User: The target is a DUF3304 domain-containing protein from Pseudomonadota.

Target sequence: MPTDITGIDHLAEHLSIQNFWVDGRSGFQAGGGGSAVCCVSLPRKWHPGLAAVVEWNTTNWRDCGWESRERRVPIERYDQVGALFVHFLSDGSVRAVSSNISPGYSNPDYLGPHDPIPRKQPWRTYDAQHERCPDQGEPTVMERAR

Starting minibinder: MLEELVKIAEKYIEKGKNKYQRLSVKNIKNAVVNTYEKYEDDEELKADIIEVLEELAKTAKEDELLKDLVEDLVKELIAAIKAAN

Predicted complex (target, then binder):
Amino acid sequence: MPTDITGIDHLAEHLSIQNFWVDGRSGFQAGGGGSAVCCVSLPRKWHPGLAAVVEWNTTNWRDCGWESRERRVPIERYDQVGALFVHFLSDGSVRAVSSNISPGYSNPDYLGPHDPIPRKQPWRTYDAQHERCPDQGEPTVMERAR
Amino acid sequence: MLEELVKIAEKYIEKGKNKYQRLSVKNIKNAVVNTYEKYEDDEELKADIIEVLEELAKTAKEDELLKDLVEDLVKELIAAIKAAN
């Protein structure tokens, strides 16, 4: 069952996830959950061992560093297929939750993380003049268009 | 079936004229492989993987660099899925 992907960035104020991928599908920037990308496919019936391959890039705007990681992330049990929310948690762990309810304080019945989602723009806060981190972790234009 | 789909995708990677085209086809190959790994039921898999491939081709129509390459790839993959019984 094709479903949208959305990345949720719970990381600290100086960090951002400028790109992530789920099973080879680009989700672009992870943020507060305001955008979704079609699509990955999930079976209608969840089974043990169901996982997604998640790749992501983290930019550190304090030191202009970045790193790339990849992890096979278990997809948590669902009764119905919904959008796949990929949570990048502040401890560096990643959770993948299929849900028809969005994460956020207004949705107490959401079965995924309730960790804070910082409202942040670290590229403005730490590099407002674009002089400190001029070439921060972005691929070439051709590579970013995955 | 999966081996044939991978061979088709690898053929289209070699047809890519630049790194962007080749990486885009590689991502479609990964979508096929990873979708295949998620399913226990072959009939559900065949139906759903066709839908994913159709959505990927629809998205690629908006990209002048990808539309023809991805449309041809997706058409060949779907034909191979439908022929596998």

Reply: All structures and outcomes here are computed rather than measured, with each mutation judged by comparing predicted interfaces.

User: What does T59E do in the binder?

Reply: T59E increases predicted affinity by a large margin. On helix 3, T59 only grazes target R25, whereas the longer, negatively charged glutamate forms a salt bridge with it, which probably explains the gain. Binder K38 also picks up a hydrogen bond to the backbone of target A51. This variant becomes the template, the design on which the next mutation is made and judged.

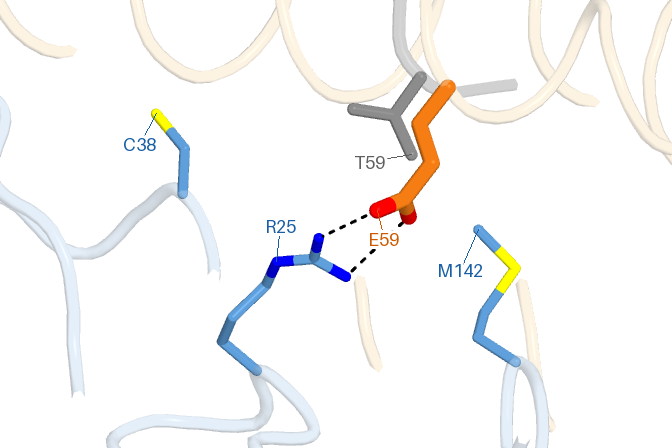
T59E with target R25, C38 and M142, showing the old side chain in gray, the new in orange and target residues in blue. Each close-up shows one of several predicted models, with close polar atoms joined by dashes; the text follows the consensus of the predictions, so the two can differ.

User: What about L56W, on the same helix?

Reply: L56W makes this template a far poorer predicted binder. L56 rests against target R25, but the tryptophan variant cannot be placed reliably on the target, so there are no new contacts to explain the loss. The template keeps L56.

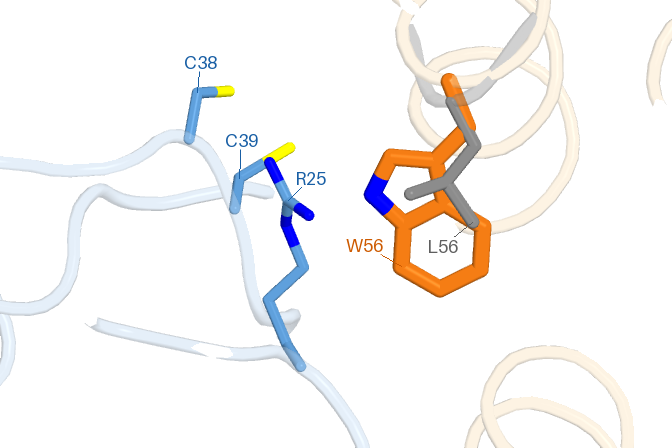
L56W overlaid on the template's pose, with target R25, C38 and C39.

User: And N30K, on helix 2?

Reply: N30K is expected to enhance affinity. N30 makes only glancing contact with target D23 and G24. Lysine lies against G24 and reaches target E55 to form a salt bridge, so its length and positive charge seem to suit this acidic patch. Although binder K38 loses its bond to target A51, N30K joins T59E in the template.

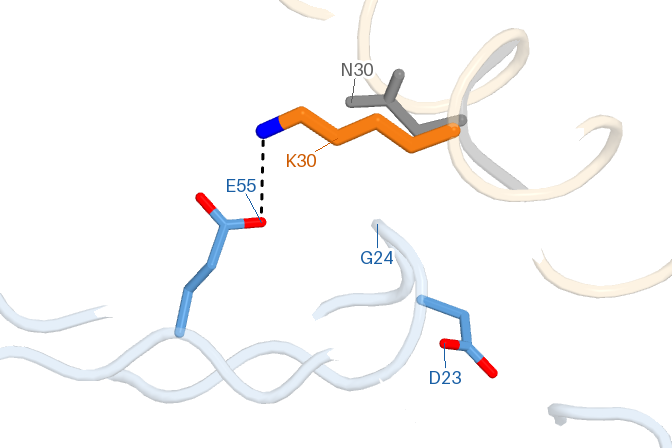
N30K beside target D23, G24 and E55.

User: How does N27S fare?

Reply: Predicted affinity decreases with N27S. On helix 2, N27 sits against target G24, and serine instead hydrogen bonds to that residue's backbone. The new bond may not repay the packing lost with a smaller side chain. N27 stays.

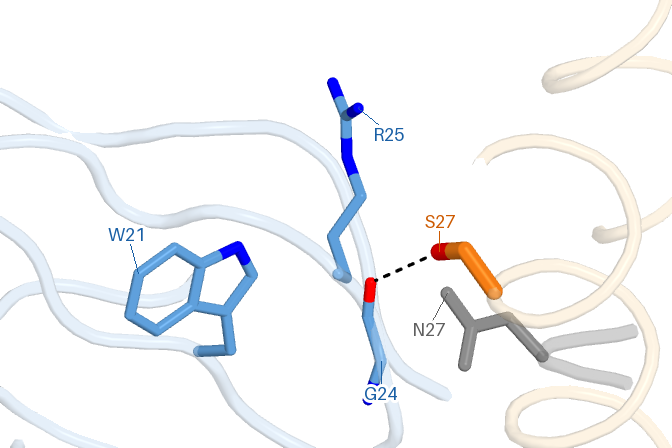
N27S near target W21, G24 and R25.

User: What happens with Y39F?

Reply: Y39F is predicted to be severely damaging. From the loop between helices 2 and 3, Y39 nestles against target S41, L42 and P43, and hydrogen bonds to S41 and the backbones of M1 and L42. Phenylalanine preserves the packing but loses those bonds, which points to the importance of tyrosine's hydroxyl. Elsewhere, binder D48 trades a salt bridge with target R44 for a hydrogen bond to S41, and binder K38 regains its bond to target A51. The template keeps Y39.

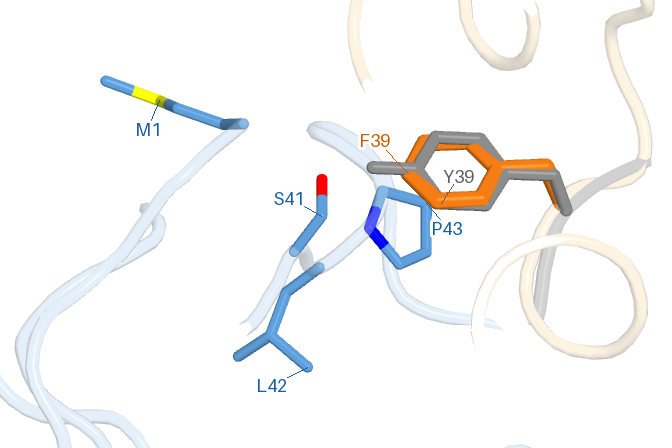
Y39F among target M1, S41, L42 and P43.

User: What is the effect of E51N?

Reply: E51N is expected to reduce affinity. E51, on helix 3, leans on target P2, while the shorter asparagine makes no lasting contact. Binder L23 and N27 gain contacts with target R146, but Y39 loses its packing against target S41, and binder E44 and D48 lose contacts with target R44. The cost may therefore extend beyond the mutated site. E51 is retained.

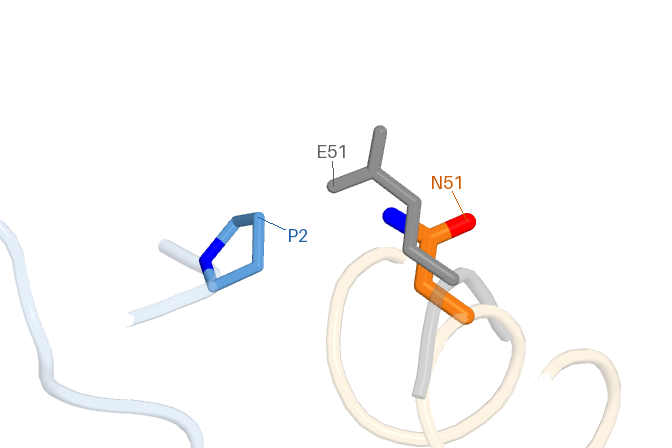
E51N next to target P2.

User: And E55A in the binder?

Reply: E55A is predicted to be tolerated, with little change either way. Binder E55, on helix 3, lies against target C39, which alanine scarcely reaches. That contact seems to contribute little, and the template stays as it is.

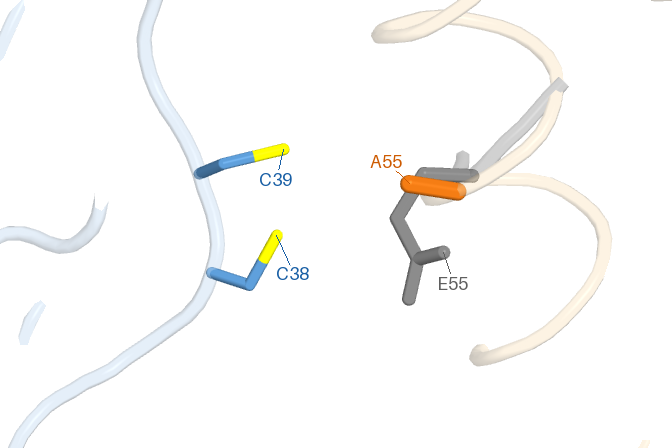
Binder mutation E55A with target C38 and C39.

User: How does E59D compare?

Reply: Predicted affinity is about the same with E59D. Aspartate is shorter than glutamate but still forms the salt bridge with target R25, suggesting that charge matters more here than exact reach. The template keeps E59.

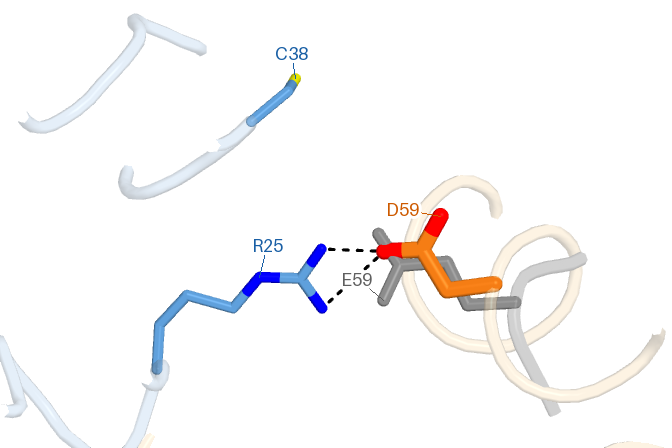
E59D beside target R25 and C38.

User: What does K30I do?

Reply: K30I gives a comparable predicted binder. Isoleucine gives up the salt bridge with target E55 but fits against D23 as well as G24, and binder K38 recovers its bond to target A51. These gains may offset the lost charge pair. K30 remains in the template.

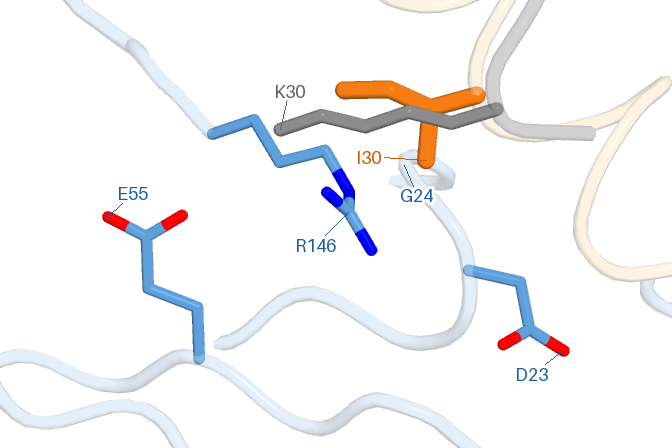
K30I with target D23, G24, E55 and R146.

User: What about Y39I?

Reply: Predicted affinity decreases sharply with Y39I, and the variant has no dependable placement on the target. Isoleucine has neither the ring nor the hydroxyl with which tyrosine engages target M1 and S41 to P43, a likely reason for the drop. Y39 stays.

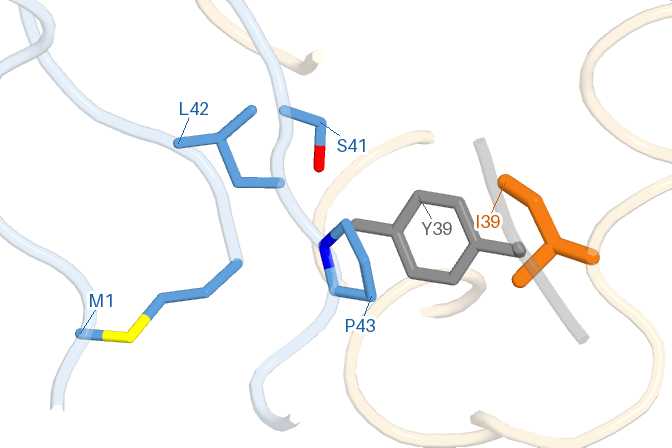
Y39I overlaid on the template's pose, with target M1, S41, L42 and P43.

User: How does L56W fare on the current template?

Reply: Here L56W is predicted to be advantageous. Leucine touches target R25, while the broad tryptophan ring covers both G24 and R25, plausibly burying more surface. Binder K38 also regains its bond to target A51. The same mutation is predicted to be very damaging on the earlier template, which differs only in lacking N30K. Its effect thus appears to depend on position 30, though the contacts do not show why. L56W is carried forward.

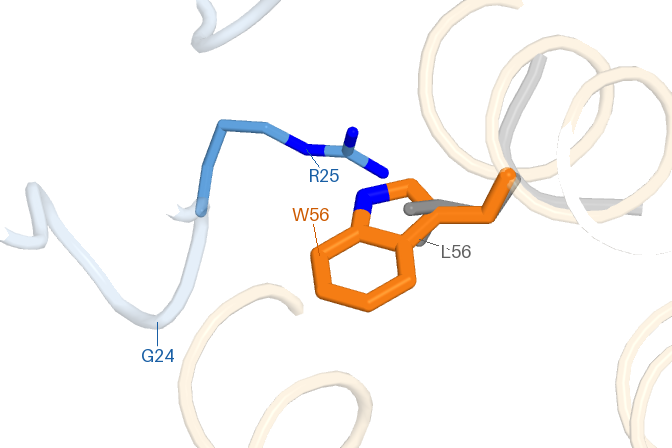
L56W beside target G24 and R25.

User: And E51F?

Reply: E51F leaves predicted affinity essentially unchanged. Phenylalanine keeps glutamate's contact with target P2 and adds C39. Binder K38 shifts its backbone partner from target A51 to S41, and binder D48 settles against target M1, while binder V52 and E55 lose touch with target P2 and C38, respectively. Gains and losses may cancel, and the template keeps E51.

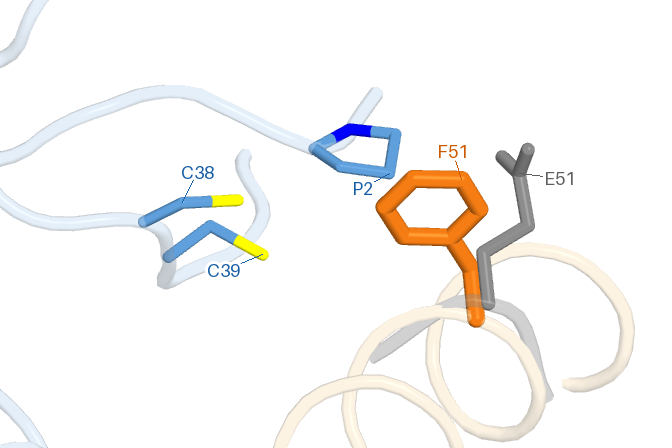
E51F with target P2, C38 and C39.

User: What happens with W56Y?

Reply: W56Y is predicted to be tolerated, without a clear gain. Tyrosine loses the contact with target G24 but still lies along R25 and hydrogen bonds to its backbone. Binder E37 gains a salt bridge with target R72, K38 switches from target A51 to S41, and V52 loses contact with target P2. Either aromatic ring seems to serve in this setting, and W56 stays.

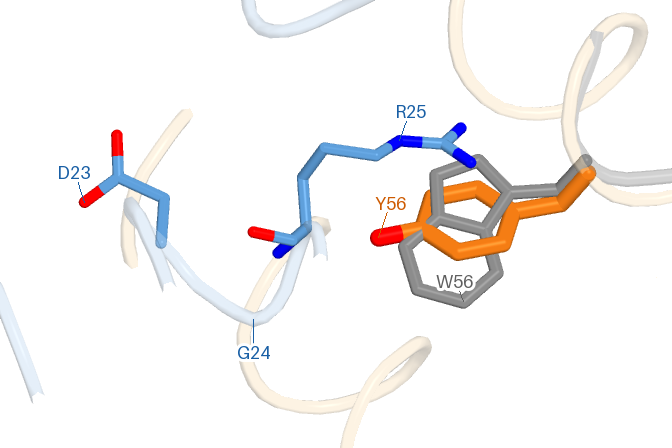
W56Y near target D23, G24 and R25.

User: What does Y39S do?

Reply: The Y39S variant is a much poorer predicted binder, and its position on the target is uncertain. Serine has a hydroxyl, but is probably too short to bring it to target M1, S41 and L42 as tyrosine does, and it offers no ring for packing. The template is unchanged.

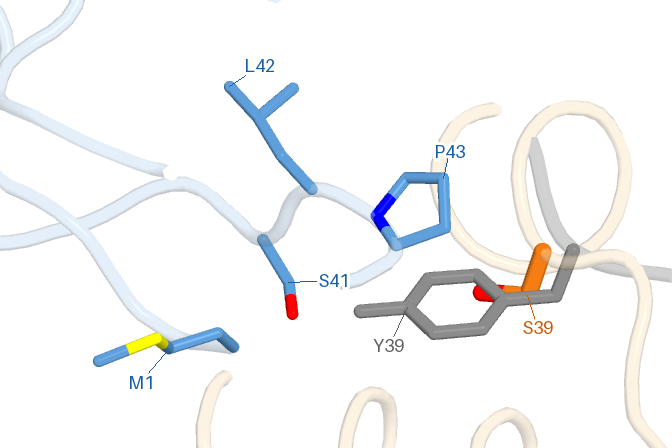
Y39S overlaid on the template's pose, with target M1, S41, L42 and P43.

User: And Y39K?

Reply: Y39K is expected to reduce affinity greatly. No trustworthy arrangement of the complex emerges, so lysine's contacts are unknown. A flexible, charged chain is presumably a poor substitute for tyrosine's rigid ring and hydroxyl against target S41 to P43. Y39 is kept.

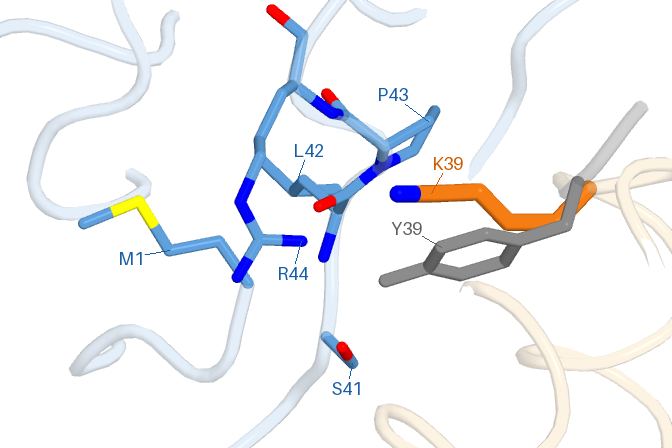
Y39K overlaid on the template's pose, with target M1, S41, L42, P43 and R44.

User: How about K38H?

Reply: With K38H, predicted affinity decreases. At the end of helix 2, K38 forms a salt bridge with target D23 and lies against L42 and L50. Histidine keeps the contacts with target H47, L50 and A51 and adds a hydrogen bond to the S41 backbone. However, it loses L42 and replaces the salt bridge with a hydrogen bond, as suits a mostly uncharged side chain. Those losses probably outweigh the added bond, and K38 stays.

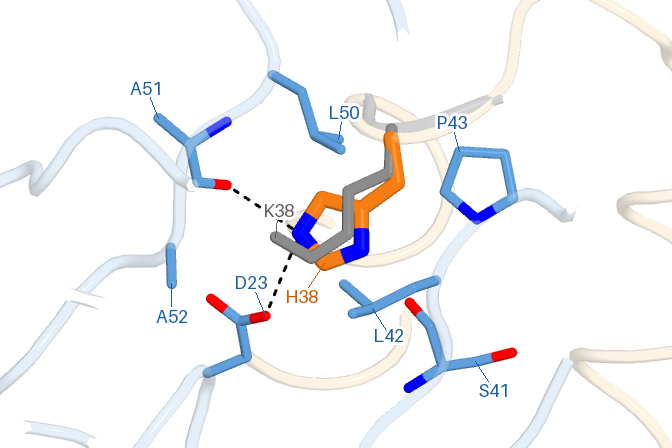
K38H among target D23, S41, L42, P43, L50, A51 and A52.

User: Which design is best overall?

Reply: The template carrying T59E, N30K and L56W ranks highest. It is a far better predicted binder than the start, and its interface is modelled with confidence.

Final sequence: MLEELVKIAEKYIEKGKNKYQRLSVKNIKKAVVNTYEKYEDDEELKADIIEVLEEWAKEAKEDELLKDLVEDLVKELIAAIKAAN

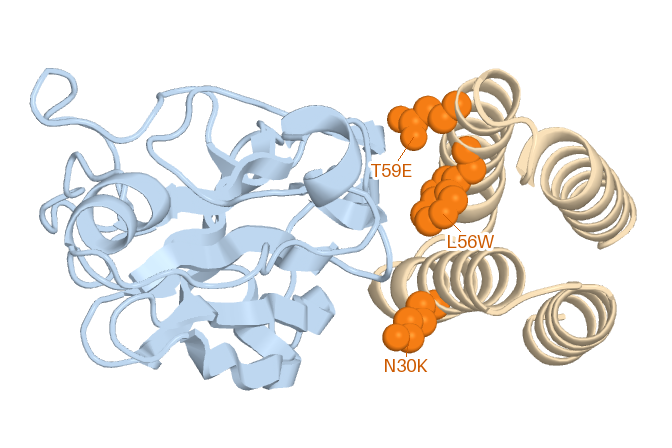
The whole final complex, with the target in pale blue, the binder in pale orange and side chains that differ from the start as orange spheres.

User: What does this target want from a binder?

Reply: The predictions most clearly favor tyrosine at binder position 39, combining a ring against target S41 to P43 with hydrogen bonds to M1, S41 and L42. They also favor complementary charges: glutamate or aspartate at 59 for target R25, lysine at 38 for target D23, and lysine at 30 for target E55, although isoleucine does about as well there.

With K30 present, tryptophan or tyrosine at binder position 56 suits the surface at target R25. Position 51 appears to need a side chain that reaches target P2, such as glutamate or phenylalanine, while binder position 55 tolerates alanine.

The predictions argue against replacing Y39, even with phenylalanine, and against serine at 27, histidine at 38, asparagine at 51, or tryptophan at 56 while position 30 is still asparagine.